Biochemist: The target is a porin from Colwellia, with this sequence: MKLSKLSALAVILLSNTVLAESYQSFTSLSYAHESYFADAPEYGFYNKGDSDNFSLSSKYYFDERLALGPLNEFAYINTSSNVFASAVNRNRDGSSLMHGQDTNFDSSATTYGIGGQWIVNSFIIGASYDYNESKGKWNDYSFDNDDSDVSLLIGYLFSDNFLISAGCEENFDNICGYTMSYNWQLEGTDYIGFSYNASDNFDINELSSQYFFSVGEQSYLMIGGEYLHDNRDYFFADNYWSVNGSYYYDTRTSITAYFSEDDAYGVSANYFINQNYSVQTGYNSVVNEKNRNEYEGYYFNVTAQF

The starting design is a 66-residue minibinder: MTEERMEEIFQLIDRMEDYAPRRNRDAFRALALRLRELMEDGGLSDSEIRAYMAYFTRRYRARSGR

A model of the two together, with the target as the first chain:
Amino acid sequence: MKLSKLSALAVILLSNTVLAESYQSFTSLSYAHESYFADAPEYGFYNKGDSDNFSLSSKYYFDERLALGPLNEFAYINTSSNVFASAVNRNRDGSSLMHGQDTNFDSSATTYGIGGQWIVNSFIIGASYDYNESKGKWNDYSFDNDDSDVSLLIGYLFSDNFLISAGCEENFDNICGYTMSYNWQLEGTDYIGFSYNASDNFDINELSSQYFFSVGEQSYLMIGGEYLHDNRDYFFADNYWSVNGSYYYDTRTSITAYFSEDDAYGVSANYFINQNYSVQTGYNSVVNEKNRNEYEGYYFNVTAQF
Amino acid sequence: MTEERMEEIFQLIDRMEDYAPRRNRDAFRALALRLRELMEDGGLSDSEIRAYMAYFTRRYRARSGR
Repeated sequence: MKLSKLSALAVILLSNTVLAESYQSFTSLSYAHESYFADAPEYGFYNKGDSDNFSLSSKYYFDERLALGPLNEFAYINTSSNVFASAVNRNRDGSSLMHGQDTNFDSSATTYGIGGQWIVNSFIIGASYDYNESKGKWNDYSFDNDDSDVSLLIGYLFSDNFLISAGCEENFDNICGYTMSYNWQLEGTDYIGFSYNASDNFDINELSSQYFFSVGEQSYLMIGGEYLHDNRDYFFADNYWSVNGSYYYDTRTSITAYFSEDDAYGVSANYFINQNYSVQTGYNSVVNEKNRNEYEGYYFNVTAQF
Repeated sequence: MTEERMEEIFQLIDRMEDYAPRRNRDAFRALALRLRELMEDGGLSDSEIRAYMAYFTRRYRARSGR
């Protein structure tokens, strides 16, 4: 056997081992449990309950999405047309006291969603439709409601690194919003992404950023934050910030944590069993003595991507 | 406050579970504004409304996770 044939085979094999993974289809199945409690005894108020959420979602991209290293990380700005569908079931029960009215409640809701985003010659047109069915009891009263919503989006890709869009929701009095996203591409797969979101009257403004960078041959960090500015007190928060960080031990294994100004925190872990299937689990909580607010949640997710 | 109005309020609170701010900020805002209107029409004071809205907003932010 000639040494040159063996060397050529080695080069071919080594060349193939550095190819990035790409995917077009993403399907997830999730379960989440949460419990909550808040009170304000000076107003005779409390609210407490538990919920269980089950969700199934799927998204298909008409162009390949190239993984940046971690199998679940992709370019900051999406440039591929896509379609998506989802079904979410929520079961909730609890009790509340508000303005002297004592209530026990038990409800179930299912939301179906379908939509798409089409990108042609840098123009973006998106549409989606949601249908919600809810039923349950409030003390001695039963309810059974349904509702639907149509959303529309238009946008423009000034480049693969700069996107502006606007979208509106029909069911909510045609409320609209704007988005601007910018990607600062650095060396290799490193980047800093920025996003600005505003309500149509600019009463609510949100800035966010994330920095994704290599720290080893197959290890990465992501550090991000967001800041919300509300010109009115209708959501209580004149400002709101949160920070998050992810460590990718390799392309398949990562941990994530976040913390916010209202003392909420969470941790999660993600693991790819193989290149196509991953599992994720997480826990989040808040205990805020100032606001007399407690929340605890955990979830489990399985994703198939091809 | 009538019992019918309180039922509307609790039904709307239930719907807000489906529209966490990070998932659909504009939809959640619309539901929150409607909730405030129902509370005002029901005779709740401004300070009561602020207190209730603050607790529900914080709950939904914490629920949403990252």

How does it sit?

Structural biologist: Every structure and outcome here is predicted by computation, and none is measured. All three binder helices meet the porin. Helix 1 sets Phe10 against the target's Trp138 and pairs Asp14 with its Arg90 and Arg92. Helix 2 covers a hydrophobic patch around the target's Phe172. Helix 3 runs from the target's Tyr43 and Phe45 to its Tyr295 and Glu34.

Biochemist: What does Tyr55 to Gln do in helix 3?

Structural biologist: The modelled interaction gets stronger, and this mutant becomes the incumbent, the design to beat. Glutamine keeps tyrosine's contacts with the target's Ala38 and Phe45 and adds a hydrogen bond to its Asn47. An amide probably suits this partly polar spot better than a ring.

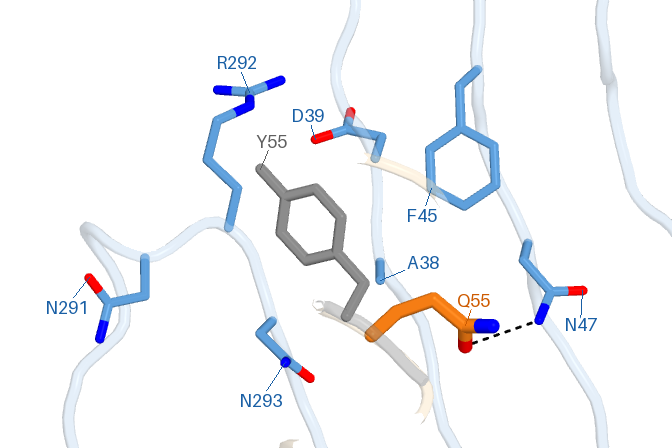
Tyr55 to Gln, with the old side chain gray, the new one orange, and target residues including Ala38, Phe45 and Asn47 blue. The close-ups each come from a single predicted structure, whose polar contacts are dashed; some don't hold up in repeat predictions, and the text doesn't count them.

Biochemist: And one mutation per helix: Glu3 to Asn, Leu33 to Tyr and Ala54 to Arg?

Structural biologist: The predicted interaction is about the same, so the incumbent stays. Asn3 engages the target's Trp138 and Tyr141, where glutamate had no steady partner. Tyr33 lies against the target's Tyr234 and Phe235, an area leucine only grazed, while Arg54 just brushes its Ala237. The pose shifts and other contacts disappear, perhaps cancelling the gains.

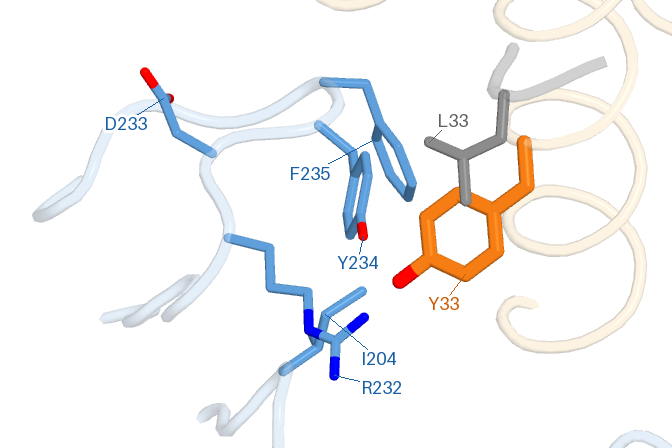
Leu33 to Tyr beside the target's Arg232, Tyr234 and Phe235.

Biochemist: What about Ser47 to Glu, in helix 3?

Structural biologist: It makes little difference to the modelled interaction and is not kept. Either side chain rests against the target's Tyr43, and the added charge finds no partner.

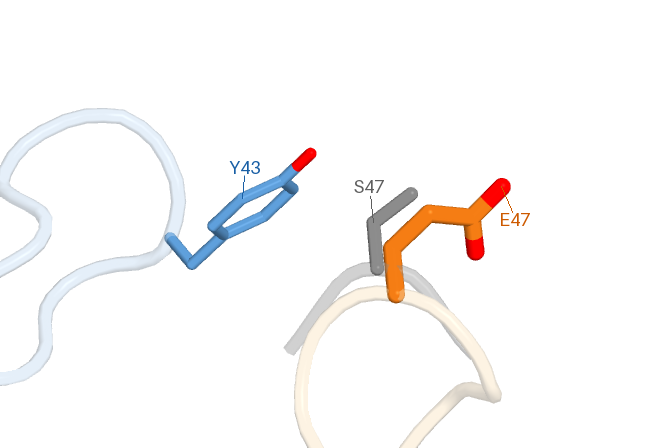
Ser47 to Glu beside the target's Tyr43.

Biochemist: Suppose helix 3 takes Arg50 to Ala, Arg58 to Ile and Arg61 to His.

Structural biologist: That gives a stronger predicted interaction, and all three carry forward. Position 50 has no steady contact either way. Ile58 stays against the target's Asn293 and exchanges Asn291 for Val286 and Asn288. His61 gives up a salt bridge to the target's Asp262, keeps Tyr240 and adds Phe236. Compact side chains may fit this largely uncharged surface better, but no single mutation can take the credit.

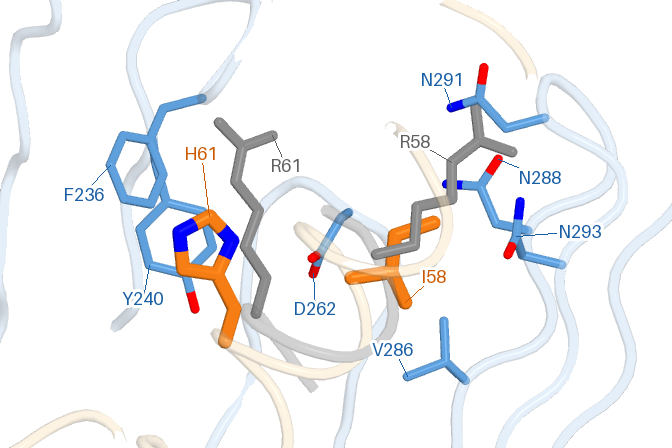
Arg61 to His and Arg58 to Ile among the target's Phe236, Tyr240, Asp262 and Val286.

Biochemist: How do Met53 to Ala and Tyr60 to Val fare, in the same helix?

Structural biologist: The modelled interaction weakens, and both are dropped. Ala53 still touches the target's Phe235, but Val60 loses tyrosine's contact with its Phe236. Smaller side chains plausibly cover this aromatic loop less well, though either mutation could be responsible.

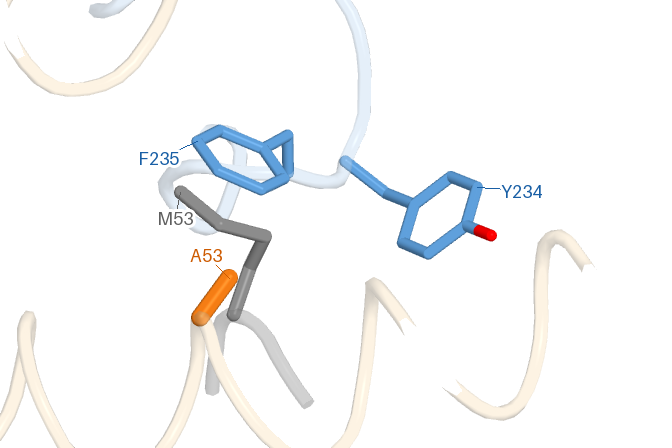
Met53 to Ala near the target's Tyr234 and Phe235.

Biochemist: And Arg63 to Ile, near the end of helix 3?

Structural biologist: Weaker in the prediction, so the incumbent stands. Arginine forms a salt bridge with the target's Glu34, whereas isoleucine leans on its Tyr295. The nonpolar contact apparently cannot replace the charge pair.

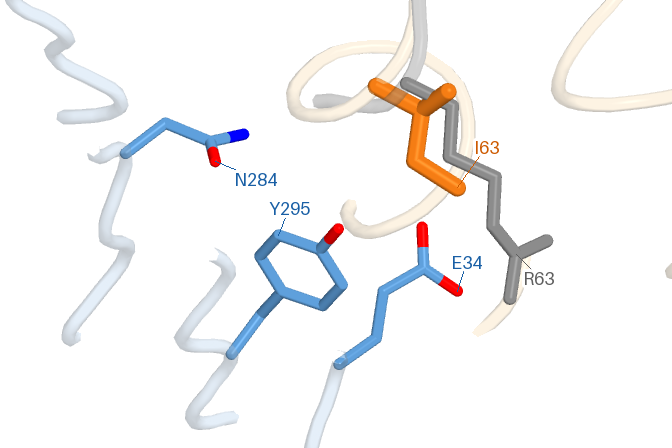
Arg63 to Ile with the target's Glu34, Asn284 and Tyr295.

Biochemist: What happens with Leu31 to Trp, in helix 2?

Structural biologist: The computed interaction gets weaker, and leucine stays. Both residues meet the target's Phe172, but elsewhere the binder loses contacts with the target's Met98, Ile175 and Tyr43 while gaining others. The bulky ring may disturb how the helices settle.

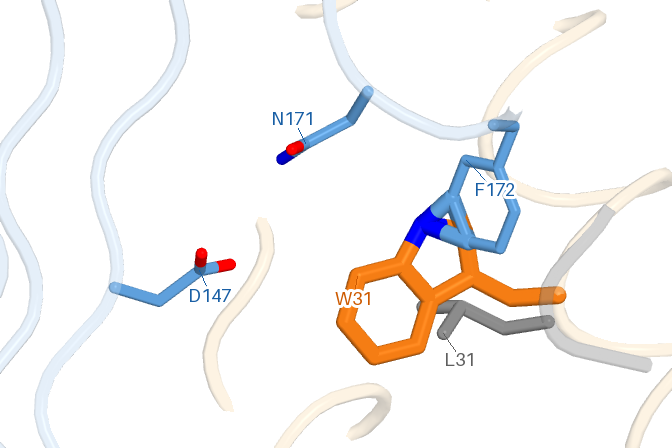
Leu31 to Trp near the target's Asn171 and Phe172.

Biochemist: And Asn24 to Leu, in the loop between helices 1 and 2?

Structural biologist: The modelled interaction becomes far weaker, and the mutant is discarded. Asparagine only skims the target's Asp130 and Glu169, yet with leucine the binder cannot be placed reliably. A small polar residue may support the turn or better suit those acidic neighbours, but such light contacts don't explain so large a loss.

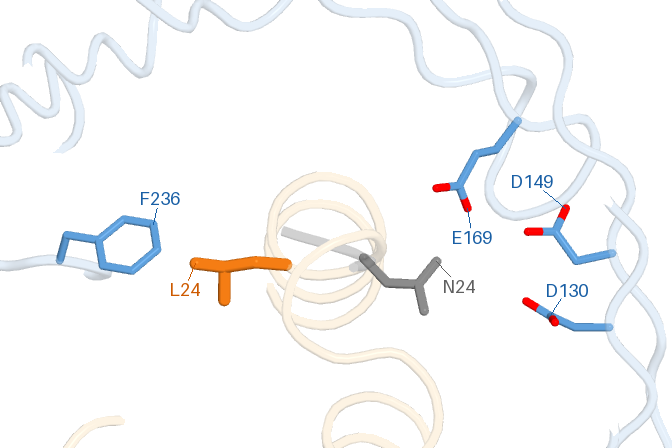
Asn24 to Leu, laid onto the earlier design's pose, near the target's Asp130 and Glu169.

Biochemist: What of Leu44 to Phe in the second loop, with Tyr52 to Pro and Arg59 to Ile in helix 3?

Structural biologist: The predicted interaction holds about level, and none is kept. Each position retains its target partners: His99 for 44, Phe45 and Met98 for 52, and Tyr36 and Tyr295 for 59. Phe44 also reaches Met98. Proline usually strains a helix, but no net cost shows in this combination.

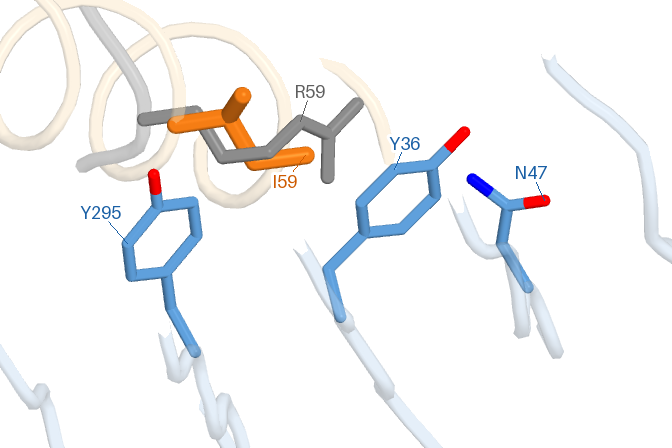
Arg59 to Ile with the target's Tyr36, Asn47 and Tyr295.

Biochemist: How about Glu7 to Asp, in helix 1?

Structural biologist: Essentially unchanged in the model, so the incumbent remains. The shorter acid leaves the target's Tyr141 and hydrogen-bonds to its Trp138, seemingly an even trade.

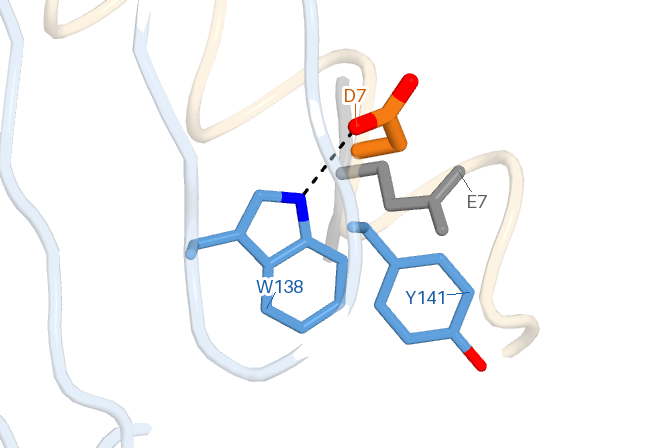
Glu7 to Asp beside the target's Trp138 and Tyr141.

Biochemist: And Phe10 to Tyr in helix 1, with Gly65 to His at the end of helix 3?

Structural biologist: Together they strengthen the modelled interaction and join the incumbent. Tyr10 lies against the target's Thr103 and Trp138, as phenylalanine did. Glycine hardly reached the target's Tyr258, whereas histidine rests against it and hydrogen-bonds to Tyr240. That suggests a role for His65, although neither mutation appears alone.

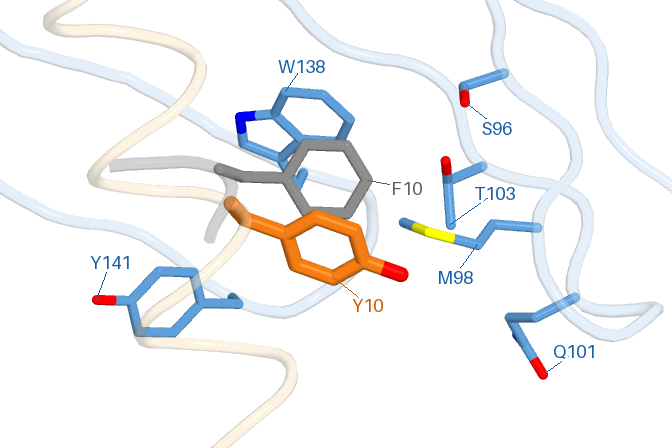
Phe10 to Tyr among the target's Met98, Thr103 and Trp138.

Biochemist: What does Pro21 to Asp do, late in helix 1?

Structural biologist: The predicted interaction gets stronger, making this mutant the incumbent. Proline had no lasting contact, while aspartate forms a salt bridge with the target's Arg90. Complementing that positive charge is the likely benefit, though removing proline may also help the helix.

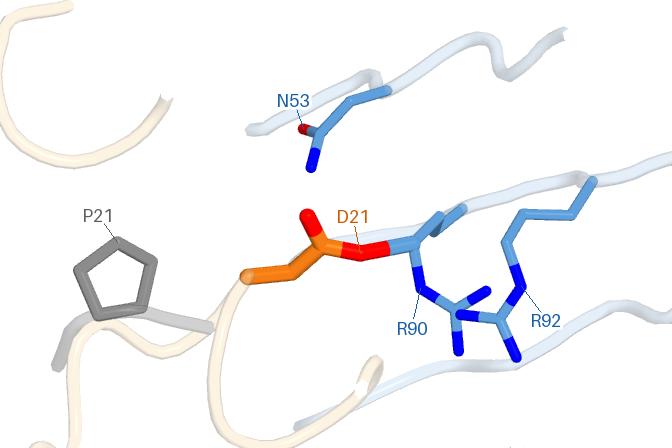
Pro21 to Asp, with the old binder laid onto the new pose, near the target's Asn53, Arg90 and Arg92.

Biochemist: Take Leu31 to Gly in helix 2, with Ser47 to Tyr and Ala54 to Arg in helix 3.

Structural biologist: A stronger modelled interaction results, and all three are kept. Gly31 nearly lets go of the target's Phe172, which the binder's Leu12 now touches. Tyr47 replaces serine's hydrogen bond to the target's Tyr43 with packing. Arg54 keeps alanine's contact with the target's Asn291 and adds a salt bridge to its Asp262. That bridge is absent from the earlier mutant carrying Arg54, so any benefit may depend on the surrounding mutations.

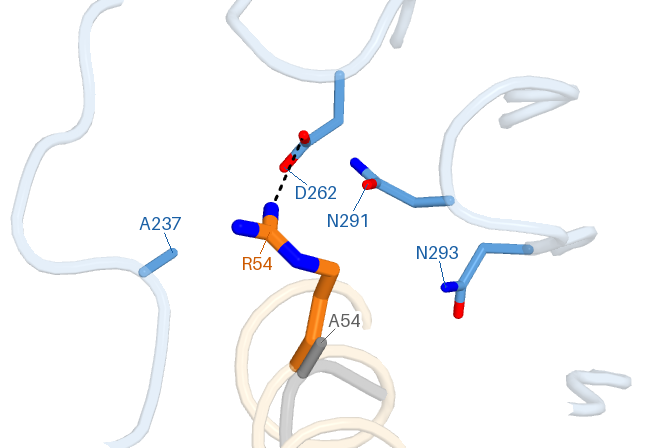
Ala54 to Arg near the target's Asp262 and Asn291.

Biochemist: And Tyr10 to Glu and Arg22 to Asn in helix 1, with Glu48 to Trp in helix 3?

Structural biologist: The computed interaction hardly changes, leaving the incumbent in place. Glu10 gains a salt bridge to the target's Arg92 but loses tyrosine's contacts with Thr103 and Phe105. Asn22 forfeits a salt bridge to the target's Asp130. Trp48 stays against the target's Phe45, spreads onto Leu97 and Met98, and swaps backbone hydrogen-bond partners. Gains and losses appear to balance.

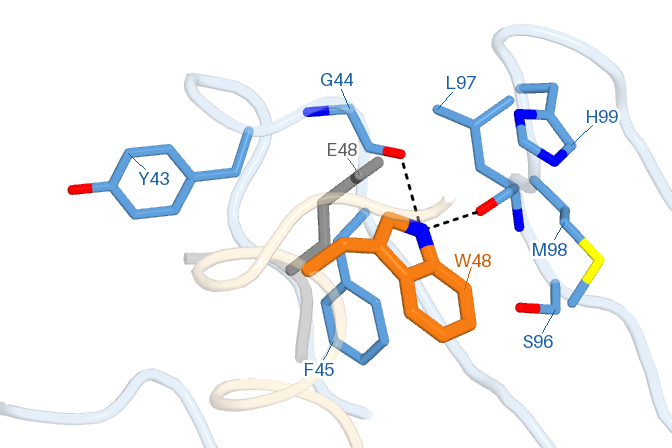
Glu48 to Trp among the target's Gly44, Phe45, Leu97 and Met98.

Biochemist: Which design comes out best overall?

Structural biologist: The incumbent, whose predicted interaction is far stronger than the starting design's, with a confidently modelled interface. It carries Tyr10, Asp21, Gly31, Tyr47, Ala50, Arg54, Gln55, Ile58, His61 and His65: MTEERMEEIYQLIDRMEDYADRRNRDAFRAGALRLRELMEDGGLSDYEIAAYMRQFTIRYHARSHR

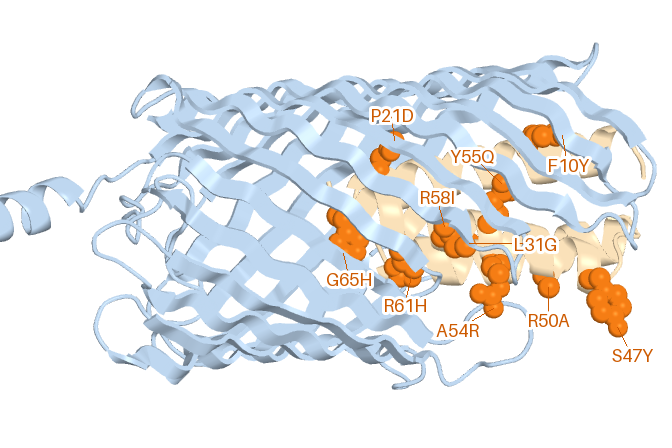
The whole final complex, with the target pale blue, the binder pale orange and side chains that differ from the start as orange spheres.

Biochemist: So what does this target want from a binder?

Structural biologist: The predictions favor matched charges and hydrogen bonds alongside covered aromatic patches. Single mutations give the clearest lessons: an amide at binder position 55 for the target's Asn47, an acid at 21 for its Arg90, arginine at 63 for its Glu34, and asparagine retained at 24.

Grouped mutations more tentatively support an aromatic at 10 against the target's Trp138, tyrosine at 47 against its Tyr43, arginine at 54 near its Asp262, isoleucine at 58 against its Val286, and histidines at 61 and 65 around its Tyr240. On the binder, the predictions argue against leucine at 24, tryptophan's bulk at 31, a hydrophobic replacement at 63, and shrinking 53 and 60 together.